# Side-chain swaps in a minibinder against a P-II family nitrogen regulator

The helical site examined here, on a P-II family nitrogen regulator from Planctomycetales, mixes acidic side chains with nonpolar ones. A binder must cover the nonpolar surface while compensating the carboxylates for the water they lose. All structures and binding effects below were computed, and none was measured at the bench.

Target sequence: MSDSSERFTLFVIILNQPDLLDDVLTGFLDIGVQGATVLESRGMGQIIRQEMPIFAGLAGMFGENTGSRMIFSVMPEGLAESVFKLVDEVAQQVNSPGAAVCFTLPVDQFRLPKR

Starting minibinder sequence: GREEGRRFLRAYRRAGSPEEAIRVVRKARFALMREAREYIREHPEDAPAVKARGRALILLSFQDPEAFLEILSR

Predicted complex (target, then binder):
Amino acid sequence: MSDSSERFTLFVIILNQPDLLDDVLTGFLDIGVQGATVLESRGMGQIIRQEMPIFAGLAGMFGENTGSRMIFSVMPEGLAESVFKLVDEVAQQVNSPGAAVCFTLPVDQFRLPKR
Amino acid sequence: GREEGRRFLRAYRRAGSPEEAIRVVRKARFALMREAREYIREHPEDAPAVKARGRALILLSFQDPEAFLEILSR
Repeated sequence: MSDSSERFTLFVIILNQPDLLDDVLTGFLDIGVQGATVLESRGMGQIIRQEMPIFAGLAGMFGENTGSRMIFSVMPEGLAESVFKLVDEVAQQVNSPGAAVCFTLPVDQFRLPKR
Repeated sequence: GREEGRRFLRAYRRAGSPEEAIRVVRKARFALMREAREYIREHPEDAPAVKARGRALILLSFQDPEAFLEILSR
């Protein structure tokens, strides 16, 4: 029985391997996540490598991965465990412990506009 | 490759639960997308064709997972 006390969470993924974005999004379809917003982003480490004077102008020489992605999705709290497992599976494709970082925040209210 | 595709198909057919079967197909999509990215990196002029075929296979994987895995197993 569905009731009005269903809890929602904001699931945030910081994906430092942006070419794995499709892996995350197709996994969302499997799990039943209804939607997500994706932003282009840069972490502190990327900014240091690309913008500090000693490394300025070298960005093209060290690879073409030009940033991170932040993925936001409001979802029923019960899906969160499946999404954590998905992120683990995606991150396991690469030999980098920082490939993806994720966390959740409680959502006080979630409403979709009516038509 | 081909042998990896055969492993996915066997695992799919042996799955003891719907959840296990879903995870097998998810991993097979990961493999497909990884190989596509690697190929495009080496042959960027082929990117439109590779992406078009990849989209079709991804759609098939949701509509008929076994057929998708059979194609990967060839």

The starting design, 74 residues long, could not be placed reliably on the target. Each trial applied several binder swaps to the baseline, the best design up to that point.

## 1. R26Y + F30N

Predicted affinity fell with R26Y + F30N. These helix 2 swaps removed a positive charge and replaced a phenyl ring with a small amide. Neither design had a dependable binding mode, so contacts could not explain the decline.

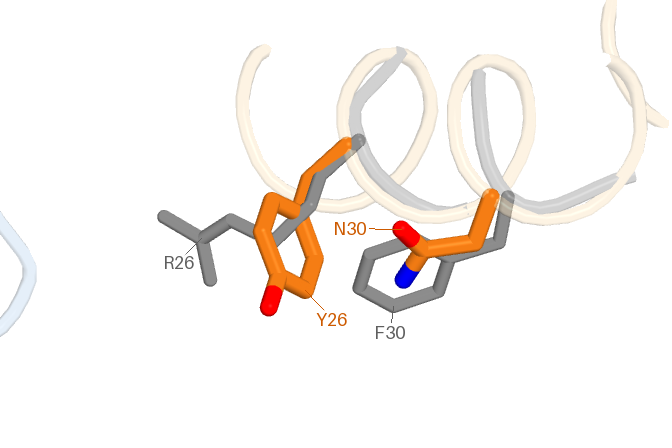
R26Y + F30N, with the old binder laid onto the new pose and no target residue near enough to draw; close-ups show old side chains in gray, new ones in orange and target residues in blue. Here and below, any dashes link polar atoms that lie close in one sampled model; the description keeps to bonds found in a majority of the models.

## 2. R14E + M33N + E38R

R14E + M33N + E38R was computed to be strongly favorable and became the baseline. A defined pose emerged, with Asn33 on binder helix 2 hydrogen-bonded to target Asp23. An amide plausibly suited that carboxylate better than methionine had. Glu14 on helix 1 and Arg38 on helix 2 made no lasting target contact, though either may have contributed indirectly.

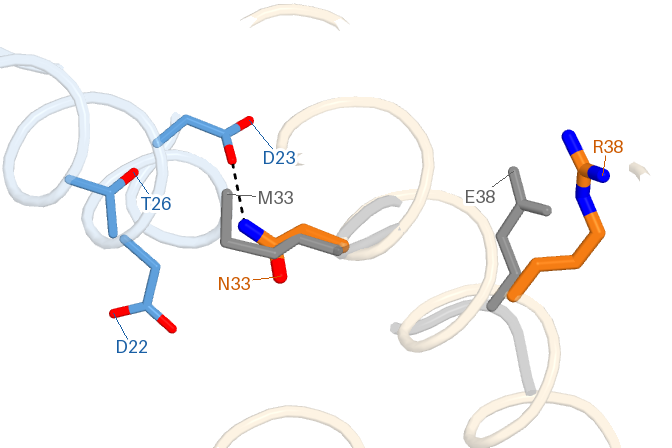
M33N + E38R, shown with target Asp22, Asp23 and Thr26.

## 3. R29E + F30Y + F62Y

With R29E + F30Y + F62Y, predicted affinity fell sharply and the pose became uncertain. Binder Arg29 had formed a salt bridge with target Asp30, which glutamate would be expected to repel. Binder Phe30 had rested against target Asp23, Glu89, Val90 and Gln93, and Phe62 on helix 3 against target Thr26 and Leu29. Added hydroxyls may have fitted these partly nonpolar patches poorly.

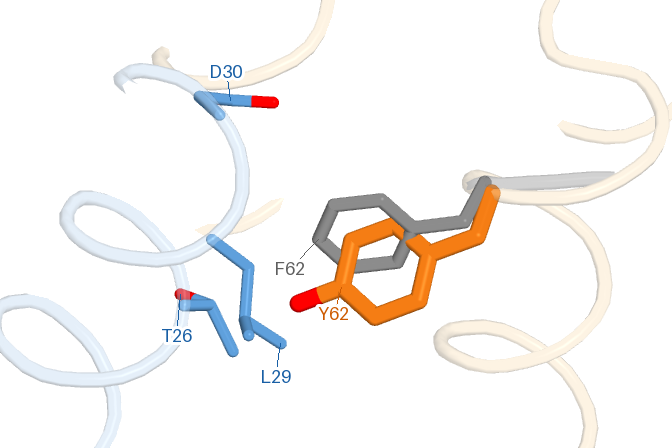
F62Y on the earlier design's pose, with target Thr26, Leu29 and Asp30.

## 4. I22R + R29Y + F30L

The combination I22R + R29Y + F30L was predicted to be very harmful, leaving no reliable placement. Binder Ile22 and Arg29 had both met target Asp30, through packing and a salt bridge respectively. An arginine at 22 did not make up for the combined loss of charge at 29 and the ring at 30.

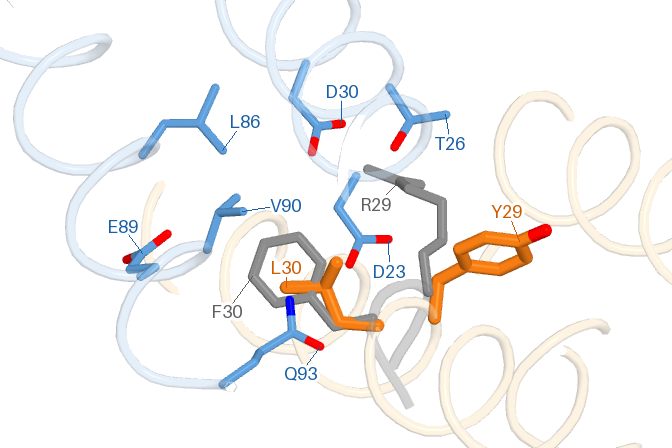
F30L + R29Y on the earlier design's pose, with target residues including Asp30, Glu89 and Val90.

## 5. R29A + N33E + F62L

R29A + N33E + F62L caused a large fall in predicted affinity, and the model no longer settled on a pose. Alanine could not pair with target Asp30, and leucine offered less surface to target Thr26 and Leu29. Glutamate at binder position 33 probably set like charge against target Asp23.

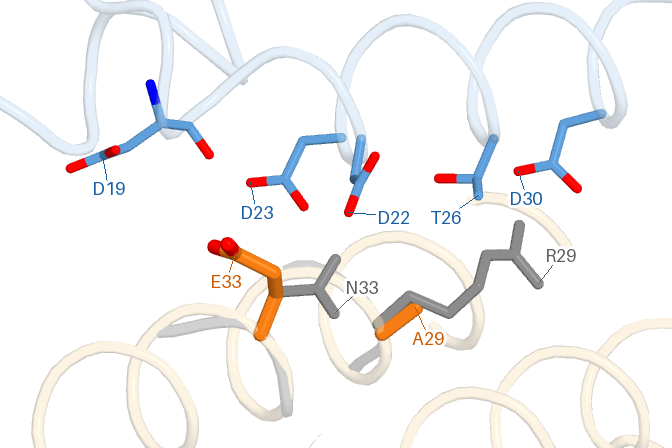
N33E + R29A on the earlier design's pose, with target Asp19, Asp22, Asp23, Thr26 and Asp30.

## 6. F30I + R37V

The pair F30I + R37V was computed to be highly unfavorable, with no trustworthy pose. Binder Arg37 had lain against target Asp19 and hydrogen-bonded to its backbone, a bond that a valine side chain cannot make. Isoleucine kept position 30 nonpolar but lacked the flat ring. Both replacements are also β-branched, which may have weakened helix 2.

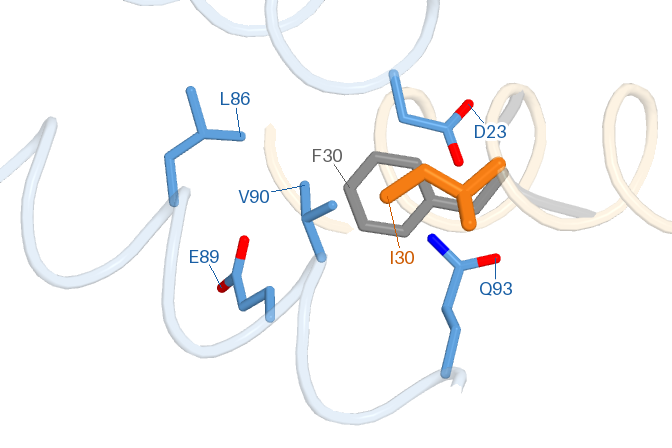
F30I on the earlier design's pose, with target Asp23, Leu86, Glu89, Val90 and Gln93.

## 7. R26Y + F30Y + N33I

Predicted affinity dropped steeply under R26Y + F30Y + N33I, and the placement became doubtful. Binder Arg26 had bridged target Asp30 and Glu89 while touching Leu86. Tyrosine could supply bulk there but no charge. Isoleucine at 33 also gave up the hydrogen bond to target Asp23, and the ring at 30 gained a hydroxyl to accommodate.

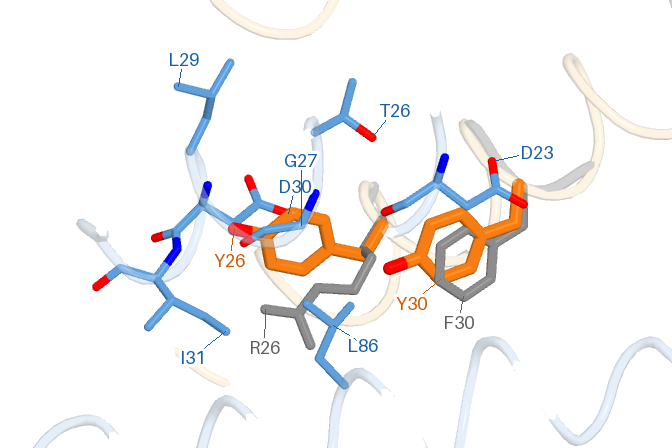
F30Y + R26Y on the earlier design's pose, with target residues including Asp23, Asp30 and Leu86.

## 8. N33R + G54L + Q63E

N33R + G54L + Q63E was predicted to be harmful. Binder Arg33 nevertheless replaced the hydrogen bond to target Asp23 with a salt bridge, contacted Asp22 and hydrogen-bonded to Thr26. Positions 54 and 63 on helix 3 had no steady target contact before or after. The contacts did not explain the loss, which may have come from bulk at 54 or negative charge at 63.

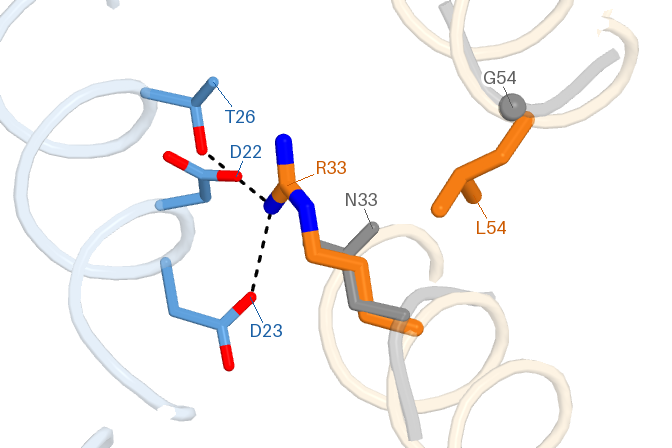
N33R + G54L, shown with target Asp22, Asp23 and Thr26.

## 9. I22V + N33D + R37Q

For I22V + N33D + R37Q, the computed effect was strongly unfavorable and the pose was unresolved. Valine shortened the side chain touching target Asp30, and glutamine removed the positive charge beside target Asp19. Aspartate at 33 kept asparagine's size but traded a hydrogen-bond donor for likely repulsion from target Asp23.

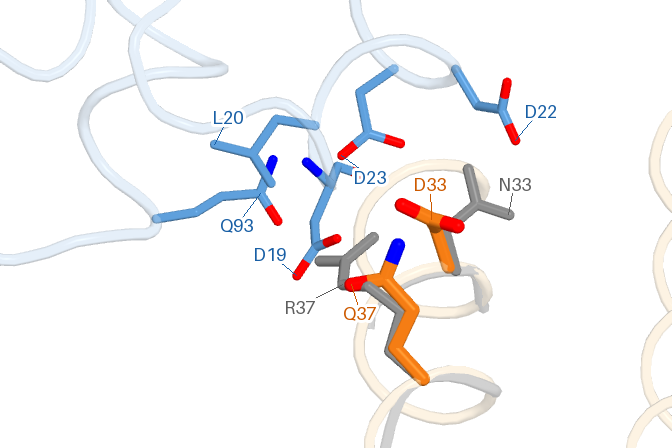
R37Q + N33D on the earlier design's pose, with target residues including Asp19, Asp22 and Asp23.

## 10. N33R + L59R + F62R

N33R + L59R + F62R was predicted to be severely harmful, leaving the binding mode unclear. Arginine at 33 had been compatible with a defined pose in trial 8, which pointed toward the helix 3 swaps. Binder Phe62 had covered target Thr26 and Leu29, a poor setting for a charge. Binder Leu59 made no persistent target contact but may have supported the fold.

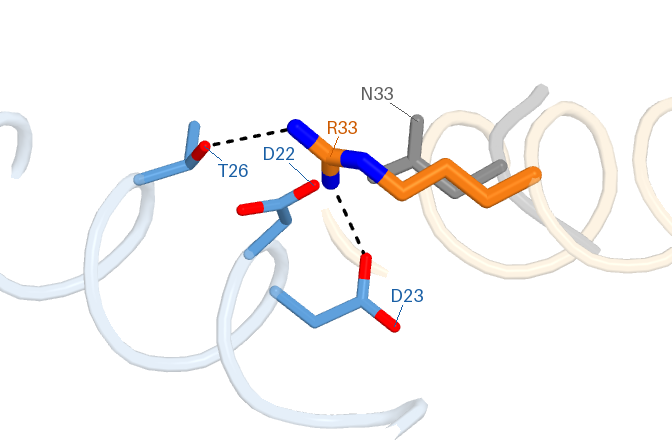
N33R, shown with target Asp22, Asp23 and Thr26.

## 11. R23N + R26Y + K27N

After R23N + R26Y + K27N, predicted affinity fell greatly and no convincing pose remained. All three original binder residues had met target Glu89: Arg23 only marginally, Arg26 by a salt bridge and Lys27 by packing. Neutralizing them together probably left that carboxylate poorly compensated, while also removing the Arg26 bridge to target Asp30.

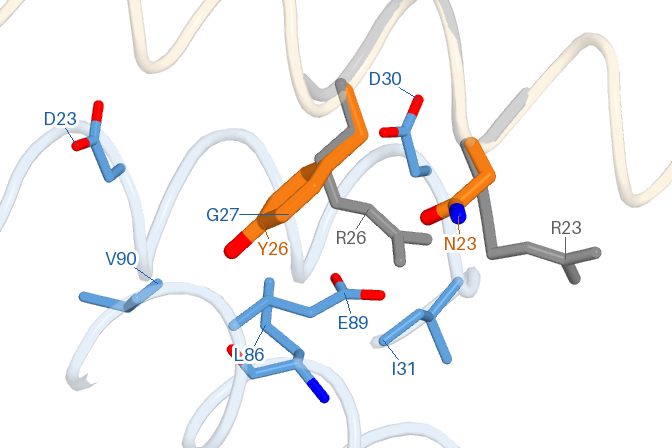
R26Y + R23N on the earlier design's pose, with target residues including Asp30, Leu86 and Glu89.

## 12. E14R + K27Y + N33R

Predicted affinity rose with E14R + K27Y + N33R, which became the baseline. Binder Arg33 lay along target Asp22 and Asp23, forming a salt bridge with Asp23 and hydrogen bonds to Thr26 and the Asp22 backbone. Tyr27 kept lysine's contact with target Glu89, and the restored Arg14 had no stable target partner. Arginine's reach and charge plausibly helped at 33, but trials 8 and 10 showed that the result depended on the accompanying swaps.

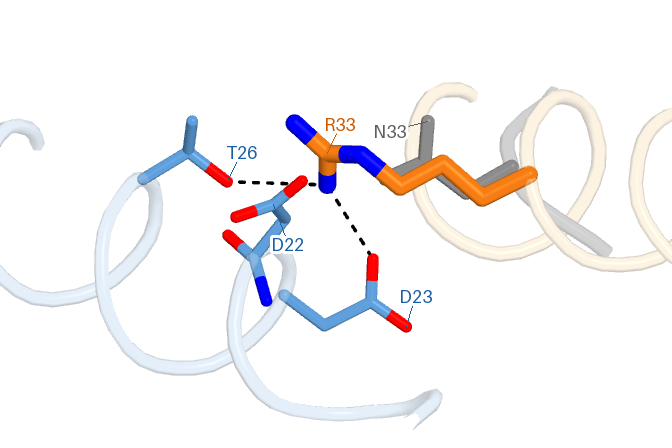
N33R beside target Asp22, Asp23 and Thr26.

## 13. R26S + F30Y + F62H

R26S + F30Y + F62H was computed to be very unfavorable, and confidence in the pose was lost. Serine was too short and uncharged to link target Asp30 and Glu89 as arginine had. The other swaps kept rings at 30 and 62 but made them more polar, possibly a drawback near target Val90 and Leu29.

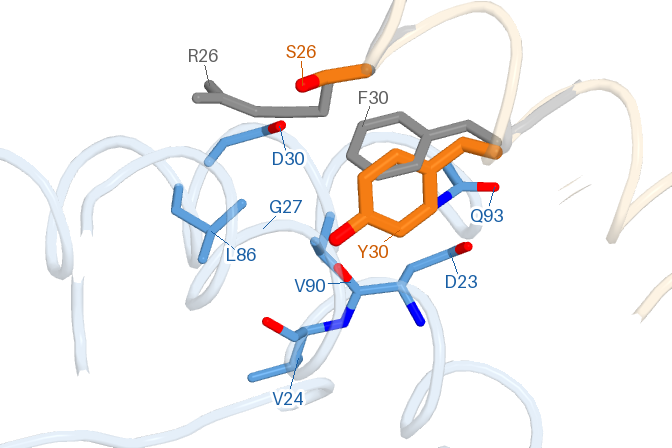
F30Y + R26S on the earlier design's pose, with target residues including Asp30, Leu86 and Val90.

## 14. Y27H + Q63R

The swaps Y27H + Q63R were predicted to be helpful and were carried into the baseline. Binder His27 still leaned against target Glu89 and added a hydrogen bond to it, perhaps because the shorter ring placed a donor better. Arg63, like the glutamine before it, made no steady target contact. Its charge may have helped at a distance, so the gain could not be assigned to histidine alone.

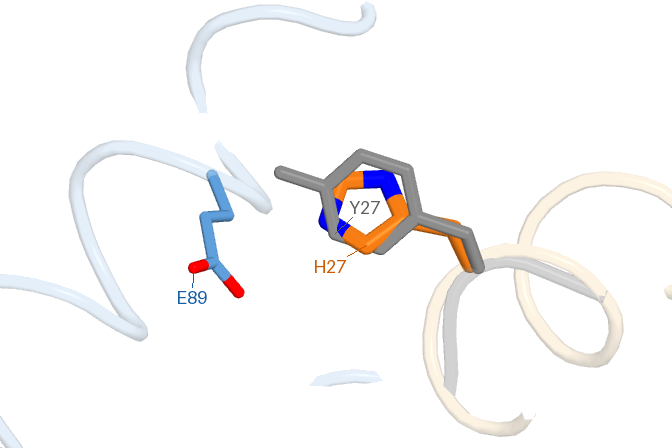
Y27H beside target Glu89.

## 15. R26Y + F30L

A large drop in predicted affinity followed R26Y + F30L, with no dependable placement. Tyrosine could not reproduce the salt bridges from binder Arg26 to target Asp30 and Glu89. Leucine presumably covered less of the patch around target Val90 than Phe30 had.

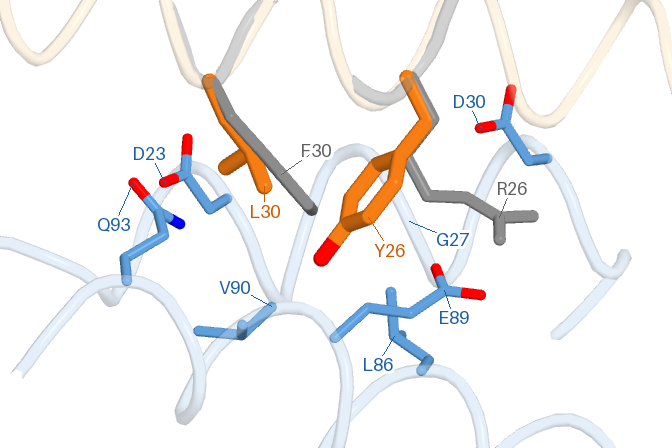
R26Y + F30L on the earlier design's pose, with target residues including Asp30, Glu89 and Val90.

## 16. R26K + F30I + R34G

R26K + F30I + R34G was predicted to be highly harmful, and the pose became uncertain. Lysine kept the charge at 26 but lacked the broad guanidinium that had spanned target Asp30 and Glu89. Isoleucine removed the ring at 30. Glycine gave up binder Arg34's hydrogen bond to target Gln93 and may have loosened the helix.

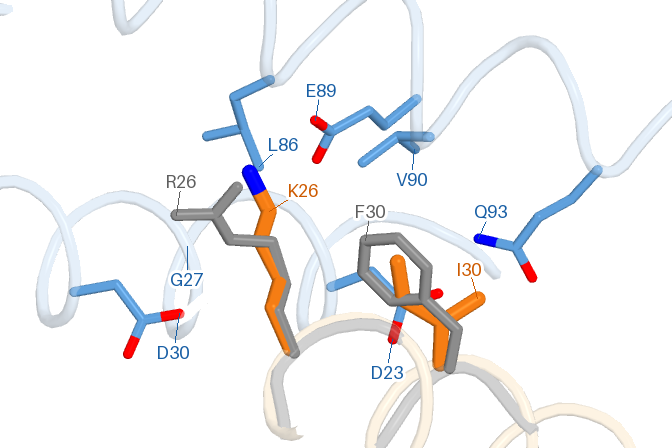
R26K + F30I on the earlier design's pose, with target residues including Asp30, Glu89 and Gln93.

## The resulting design

The best design came from trial 14 and differed from the start by K27H + M33R + E38R + Q63R. Its predicted binding was far better, with a confidently modelled interface.

Final sequence: GREEGRRFLRAYRRAGSPEEAIRVVRHARFALRREARRYIREHPEDAPAVKARGRALILLSFRDPEAFLEILSR

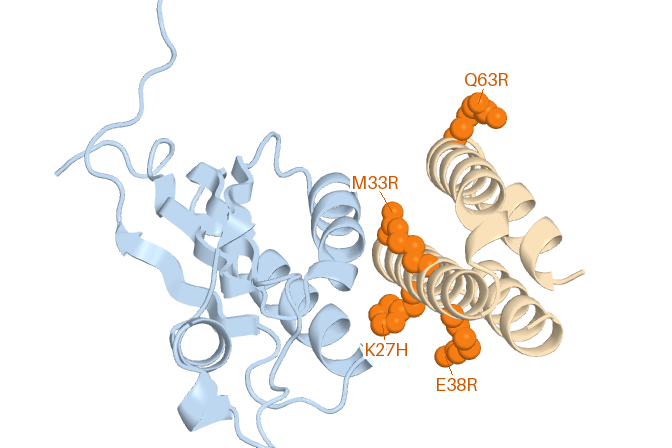
The final complex, with the target in pale blue, the binder in pale orange and side chains that differ from the start as orange spheres.

## What the target wants from a binder

The predictions favored a positively charged face on binder helix 2. Arg26 paired with target Asp30 and Glu89, Arg29 with Asp30, and Arg23 with Glu89. Arg33 engaged target Asp22, Asp23 and Thr26, while Arg37 reached Asp19. Hydrogen-bond donors completed this face, with binder His27 meeting target Glu89 and Arg34 meeting target Gln93.

Nonpolar contact came from binder Phe30 around target Val90, Phe62 against target Thr26 and Leu29, and Ile22 beside target Asp30. No variant that replaced Arg26 or either phenylalanine improved on its baseline, even with similar side chains. Because no swap was tested alone, these preferences remained inferences.

Overall, the predictions favored long basic side chains facing the carboxylates, with phenyl rings retained at 30 and 62. They argued against acids at 29 or 33, neutral residues at 26, 29 or 37, and smaller or more polar replacements for either phenylalanine.